# Helical contacts between a minibinder and a KilA-N protein

The target was a KilA-N domain-containing protein from *Cardiobacterium*. Its binding site lay on helices and mixed nonpolar side chains with charged ones.

Target sequence: MNAITLKWEGIDLHANRDAWFNATEIAEAHGKEVYDWLRLSETKRYIAALCRLETDKEAELKPGKSRIYTTASFVKTRRGKYGGTWLHPDLMVCFARWISIEFEVWCDQTIKRLLTERPAWQVARAESNICAQVMAEILQTTRAAAGKETRAYHFSNEALLCNEALTGRREALPRDNLPAPALRMLIRLEAANAALIAHDKPYHERKVHLQGMAAPIRLRYYTEALQ

Starting binder, 88 residues: MSKEEKKLIKKLAKEIYKEAKEEMKKTGDNSPVMQQLIALQTALKIGKKKIKKAGLNEKQFMKFVNKNILAFLLDKFEEELDKSDKKE

Computed backbone of the complex, before any changes:
Amino acid sequence: MNAITLKWEGIDLHANRDAWFNATEIAEAHGKEVYDWLRLSETKRYIAALCRLETDKEAELKPGKSRIYTTASFVKTRRGKYGGTWLHPDLMVCFARWISIEFEVWCDQTIKRLLTERPAWQVARAESNICAQVMAEILQTTRAAAGKETRAYHFSNEALLCNEALTGRREALPRDNLPAPALRMLIRLEAANAALIAHDKPYHERKVHLQGMAAPIRLRYYTEALQ
Amino acid sequence: MSKEEKKLIKKLAKEIYKEAKEEMKKTGDNSPVMQQLIALQTALKIGKKKIKKAGLNEKQFMKFVNKNILAFLLDKFEEELDKSDKKE
Repeated sequence: MNAITLKWEGIDLHANRDAWFNATEIAEAHGKEVYDWLRLSETKRYIAALCRLETDKEAELKPGKSRIYTTASFVKTRRGKYGGTWLHPDLMVCFARWISIEFEVWCDQTIKRLLTERPAWQVARAESNICAQVMAEILQTTRAAAGKETRAYHFSNEALLCNEALTGRREALPRDNLPAPALRMLIRLEAANAALIAHDKPYHERKVHLQGMAAPIRLRYYTEALQ
Repeated sequence: MSKEEKKLIKKLAKEIYKEAKEEMKKTGDNSPVMQQLIALQTALKIGKKKIKKAGLNEKQFMKFVNKNILAFLLDKFEEELDKSDKKE
């Protein structure tokens, strides 16, 4: 899940994407003029690129009837009580970066974190699939060595054991919603459980061991669930 | 278990490890944890085939898994547990 919540100058960037904003008011609070930003070649090129992108999307969706996006689609001047230059939400981050060097640095650092966390999450997510398969195979093989058939609920019981160790709740756990540290702990729990199964450790002993392994991360991420 | 069966299991373990290592190399840019999981998954898959072809049974297969796969995995988890304890 790649949801991002950003706040700047009382604006929730995630929640306010559908609302135009008064850039003149914001610029004046920082001793700046919106016109100085709009006349920059970089700003003009950015708006032109945005116009091309939106025009191309429209042409693909509505061949022969597409509208053309221009600067007026993203920048409007108003008079009166709420007068000033109003900007489309798609210009919010670009404008804010010009207004504040601190915000620009924060944006760059946020993007760096997202790019770093996404690859690590993808690795952990793939690892979790293979680890679950290994645990299931070792369970089946160990039971077969004892002359026992393995049914679906045997696999489910072992998965639930690991889930309960991680979250404190004995229930299904959608892995796509887990952060990378939780996925990595689940991998360790499943591999440890598989090893304990192969050494013929009883269920209650395995449960105690897995609970001990997961306690630090459970306190960090799942304290609210325990309350 | 006879001396001949122990010798066969050692031979099969070397073959399985070699083939698992080759499969690891095919999987591009992998983390150390993913490499261990791929090796383990490959060893289980190939090991079932080789043990069945050799006429060995599931109990002998589990002894192979314990000796050559789970000992390594347990060492890996002990390392991660030690790191976790130091952070507390």

The binder's second helix lay along target residues A126 to I138, while its third reached T141 and the stretch from I187 to A195. All structures and binding outcomes here came from prediction, not measurement. Each candidate carried several replacements in the binder and was compared with the working design, the best found so far.

## 1. Positions 44, 81 and 88

The first candidate changed L to F at position 44, L to G at 81 and E to D at 88, and was predicted to weaken binding greatly. L44 had touched the target's E137 and I138; the other two had no stable partners. No reliable complex emerged, leaving the cause open, though glycine may have destabilized the third helix.

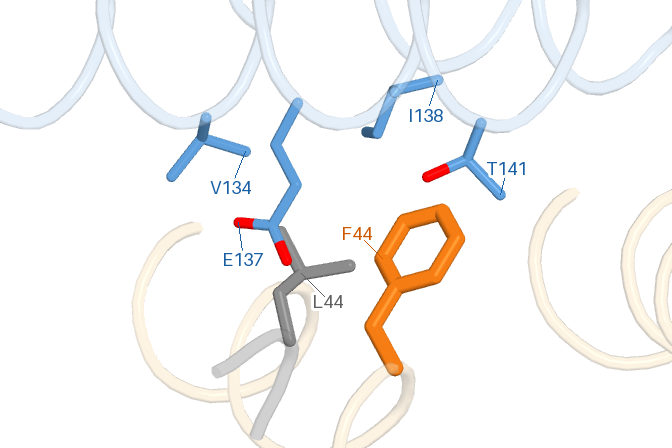
L44F near target V134, E137, I138 and T141, with the old side chain gray, the new one orange and target residues blue. The close-ups each come from a single predicted structure, whose polar contacts are dashed; the text follows the consensus of the predictions, so the two can differ.

## 2. Positions 48 and 77

Replacing K with R at position 48 and F with L at 77 was computed to be favorable. The contacts did not explain why. K48's salt bridge to target E137 gave way to a glancing contact with T141, and L77 only grazed A191, where F77 had rested against I187 and A191. The binder's L44 also lost E137. This became the working design.

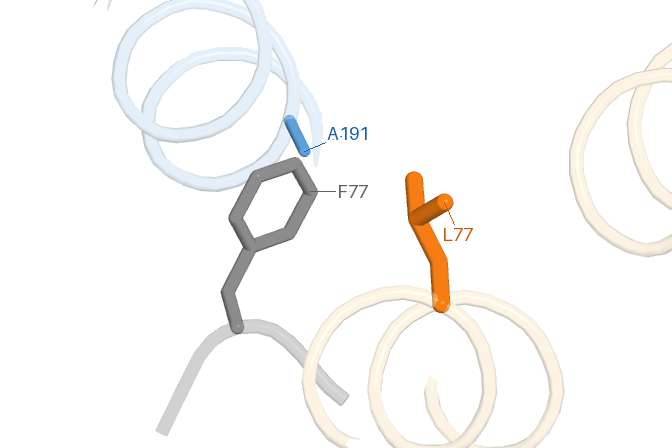
F77L beside target A191, with the old binder superimposed on the new pose.

## 3. Positions 33, 74 and 82

Changing V to Q at position 33, L to W at 74 and D to E at 82 was predicted to weaken binding sharply. V33 had met target E127, L74 had covered A191 and A195, and D82 had formed a salt bridge with R188. The candidate could not be placed reliably. Tryptophan may have been too bulky against the two alanines, but its effect was not isolated.

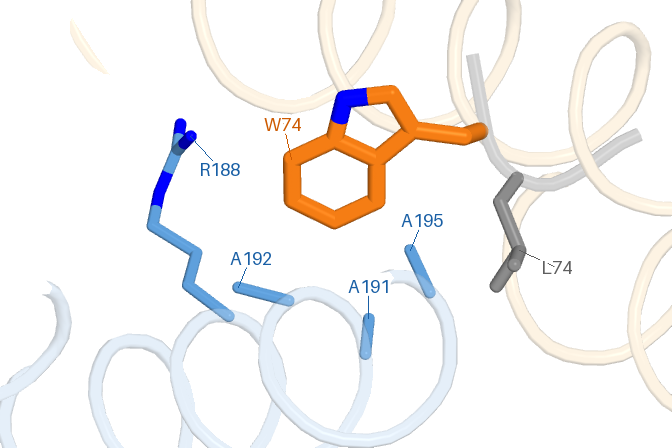
L74W overlaid on the earlier pose, near target R188, A191, A192 and A195.

## 4. Positions 58, 74 and 81

The combination of E to L at position 58, L to A at 74 and L to I at 81 was computed to be unfavorable. L58 settled against target A144 and A145, and the binder's R48 gained a salt bridge to E137. However, A74 no longer reached A191 or A195. I81 kept I187 and R188 and added R184, but lacked L81's backbone hydrogen bond to R188. These losses may have outweighed the gains.

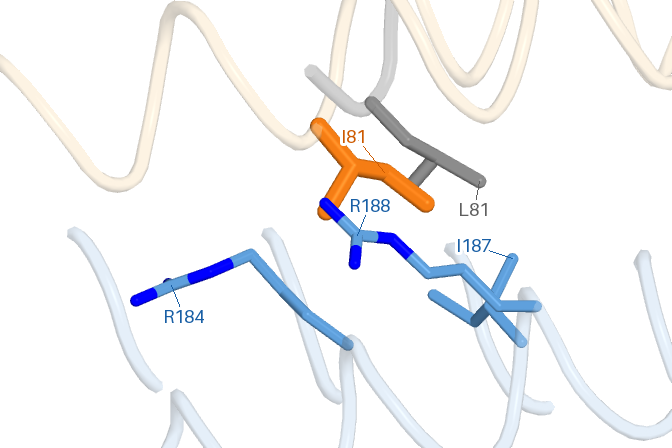
L81I beside target R184, I187 and R188.

## 5. Positions 37, 66 and 77

A large loss of binding was predicted for L to K at position 37, N to D at 66 and L to K at 77. L37 had nestled among target E127, I130 and C131, N66 had hydrogen-bonded to T142 and touched A198, and L77 had skimmed A191. No dependable arrangement was found. Placing charges against largely nonpolar surface, where they must shed water, was a plausible cause.

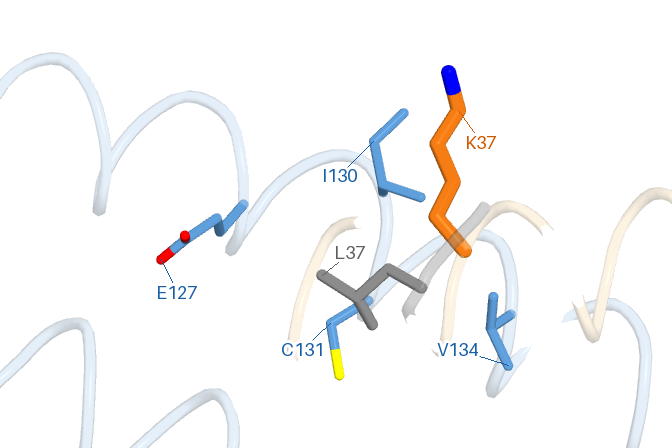
L37K overlaid on the earlier pose, near target E127, I130, C131 and V134.

## 6. Positions 33, 82 and 85

V to N at position 33, D to W at 82 and D to Y at 85 were together computed to be strongly unfavorable. Both aspartates had formed salt bridges with target R188; the aromatic rings touched it but offered no opposing charge. N33 only brushed E127. New salt bridges from binder R48 to target E137 and binder K67 to target D200 apparently did not compensate.

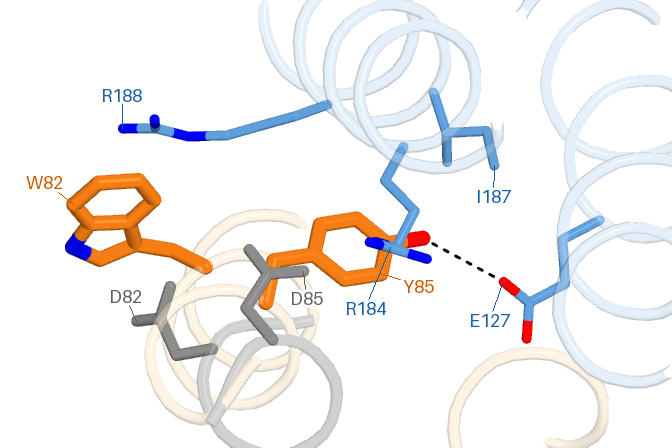
D85Y and D82W, with target E127, R184, I187 and R188.

## 7. Positions 62 and 81

Replacing M with D at position 62 and L with Q at 81 was predicted to weaken binding severely. M62 had lain against target T141 and A145, and L81 against I187 and R188. The candidate's position on the target was uncertain, perhaps because two hydrophobic contacts had been exchanged for groups that prefer water.

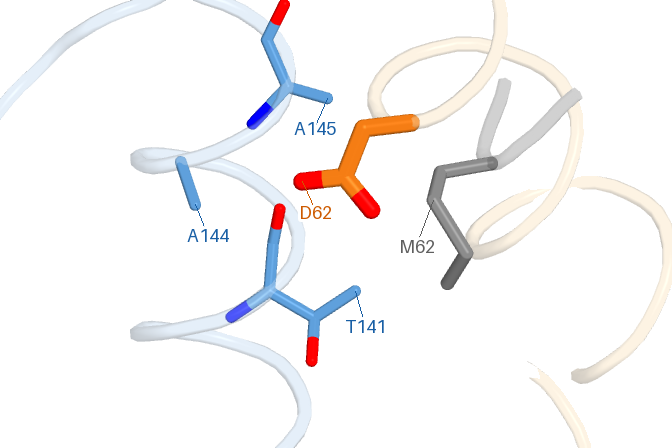
M62D overlaid on the earlier pose, near target T141, A144 and A145.

## 8. Positions 62, 74 and 77

Weaker binding was predicted for M to F at position 62, L to T at 74 and L to V at 77. Each kept its target partners: T141 and A145 for F62, A191 and A195 for T74, and a marginal A191 contact for V77. The contacts therefore offered no explanation, although β-branched threonine and valine generally suit helices less well than leucine.

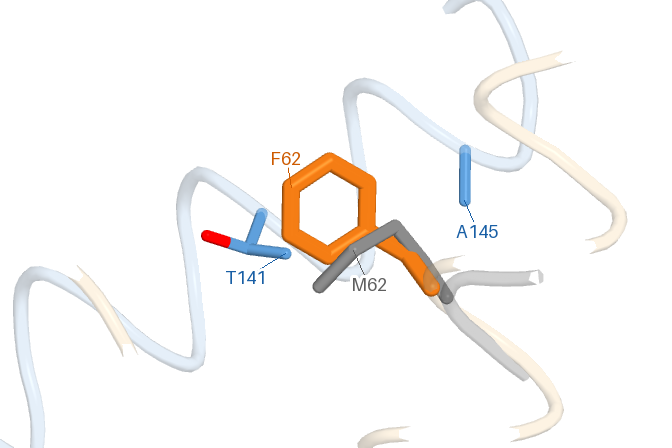
M62F beside target T141 and A145.

## 9. Positions 33, 77 and 82

Changing V to D at position 33, L to M at 77 and D to T at 82 was computed to be highly unfavorable. No trustworthy complex was obtained. Aspartate would bring a negative charge to where V33 had met target E127, and threonine could not reproduce D82's salt bridge to R188. Either might have mattered more than altering L77's light contact with A191.

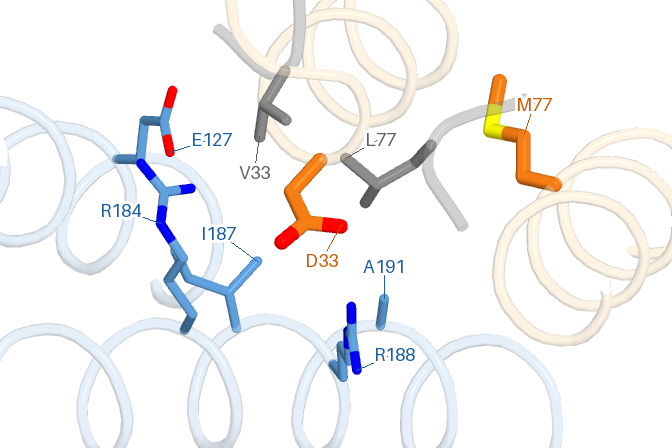
V33D and L77M, with target E127, R184, I187, R188 and A191.

## 10. Positions 40, 41 and 64

L to I at position 40, Q to L at 41 and F to V at 64 were predicted to strengthen binding. I40 kept the contact with target V134, while position 64 had no stable partner before or after. L41 traded a hydrogen bond to Q133 for packing against Q133, V134 and E137, suggesting that broader nonpolar coverage helped. The binder's R48 also gained a salt bridge to E137, E58 and M62 gained contacts with A145 and T142 respectively, and K59 lost A145. All three replacements entered the working design.

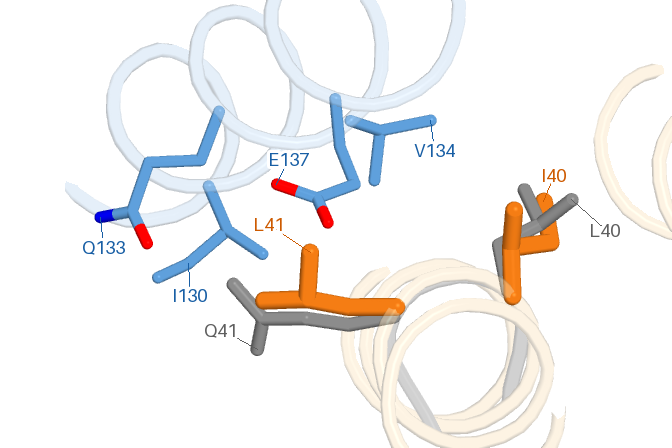
Q41L and L40I, with target I130, Q133, V134 and E137.

## 11. Positions 40 and 82

Replacing I with E at position 40 and D with E at 82 was predicted to weaken binding markedly. E40 left target V134, a poor partner for a carboxylate. E82 lost the salt bridge to R188 despite keeping its charge, suggesting that geometry mattered too. The binder also lost N66's hydrogen bond to the A198 backbone, L81's contact with I187 and E88's with R184.

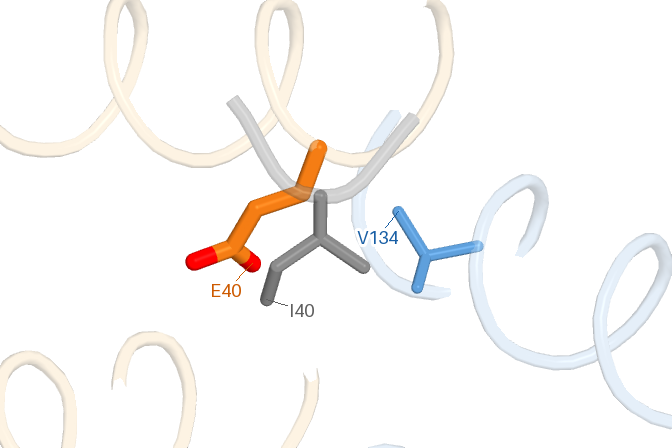
I40E beside target V134.

## 12. Positions 33, 41 and 58

The candidate with V to T at position 33, L to F at 41 and E to I at 58 was computed to be unfavorable. T33 still met target E127, and I58 added T141 to A144 and A145. F41 kept Q133 and V134 but lost E137, perhaps fitting less closely than leucine. The binder's E78 gained a salt bridge to R188, while M62 lost T142 and E88 lost R184.

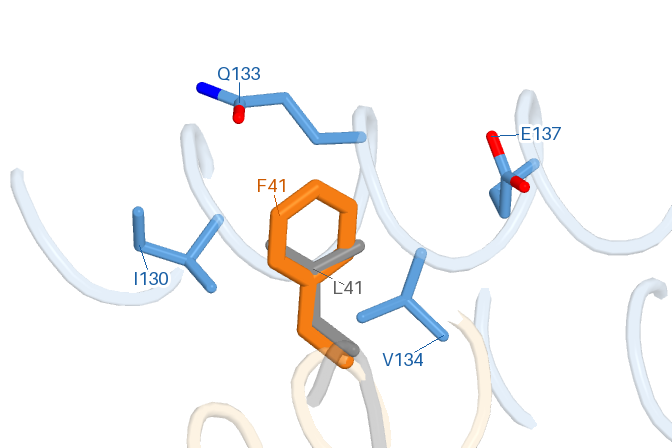
L41F beside target I130, Q133, V134 and E137.

## 13. Positions 27, 30 and 44

Stronger binding was predicted for T to N at position 27, N to K at 30 and L to Y at 44. Neither 27 nor 30 held a lasting target contact before or after. Y44 kept E137 and I138 and extended to T141, making it the likeliest contributor, although binder M62 lost A145 and N66 lost its packing against A198. The first candidate's result thus probably did not reflect an intolerance of rings at 44. This became the working design.

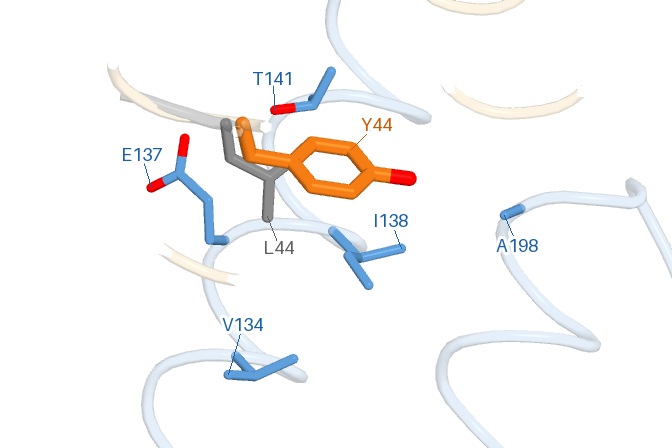
L44Y beside target V134, E137, I138, T141 and A198.

## 14. Positions 33, 41 and 74

V to R at position 33, L to V at 41 and L to M at 74 were predicted to weaken binding. R33 gained a salt bridge to target E127, but the shorter V41 retained only V134, giving up Q133 and E137. M74 touched A191 in place of A195. Reduced coverage may have cost more than the new charge pair supplied.

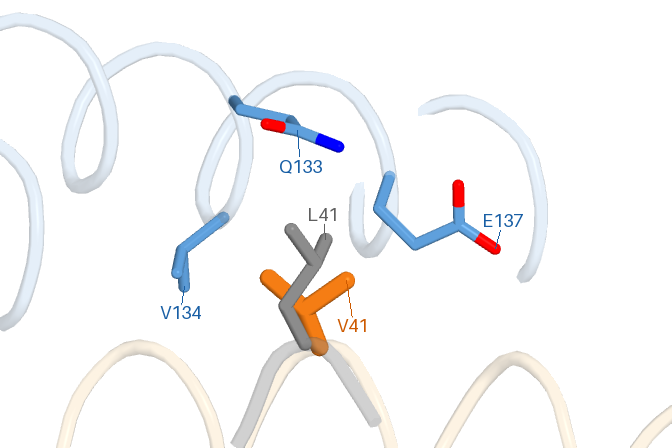
L41V beside target Q133, V134 and E137.

## 15. Positions 44, 78 and 81

Changing Y to G at position 44, E to Q at 78 and L to A at 81 was computed to be unfavorable. G44 lost target I138 and T141 and hardly reached E137, while A81 only grazed I187 and R188. Q78 exchanged a faint R188 contact for packing against A192. The binder's L37 and L74 gained partners, but L41 and E58 lost some. Removing two substantial side chains was the likely cost.

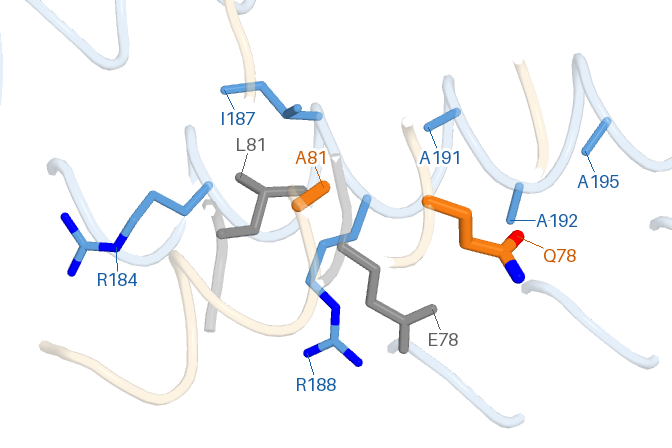
L81A and E78Q, with target R184, I187, R188, A191, A192 and A195.

## The resulting design

Candidate 13, which carried forward the replacements of candidates 2 and 10, was the best overall. It was predicted to bind far better than the start, with a confidently modelled interface.

Final sequence: MSKEEKKLIKKLAKEIYKEAKEEMKKNGDKSPVMQQLIAILTAYKIGRKKIKKAGLNEKQFMKVVNKNILAFLLDKLEEELDKSDKKE

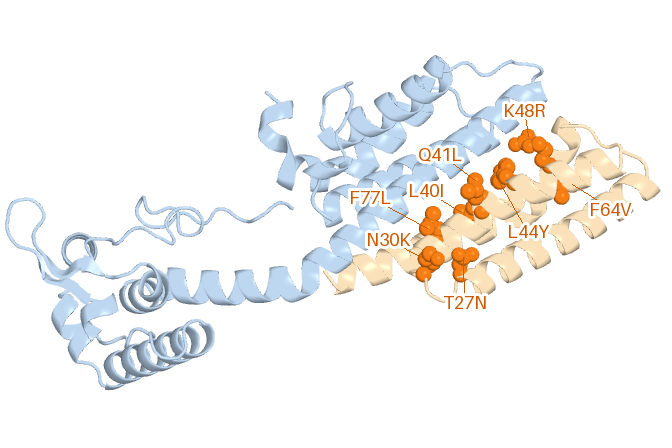
The final complex, with the target pale blue, the binder pale orange and side chains differing from the start as orange spheres.

## What the target wants from a binder

Because replacements came in groups, preferences at single positions remained inferences. On the binder's second helix, the predictions favored a continuous hydrophobic face: V33, M34 and L37 over target A126 to C131, I40 against V134, L41 across Q133, V134 and E137, and the larger Y44 reaching I138 and T141. Polar contacts bounded this strip, with binder S31 hydrogen-bonding to E127 and R48 engaging E137 and T141.

On the third helix, they favored M62 against target T141 and T142, N66 hydrogen-bonding to the A198 backbone, L74 against A195, L81 against I187 and R188, and aspartates at 82 and 85 paired with R188.

The predictions argued against charges at 37, 40 or 62, shrinking the side chains at 41, 44, 74 or 81, and replacing the aspartates facing R188. An added salt bridge did not guarantee better predicted binding when packing or other charge pairs were lost.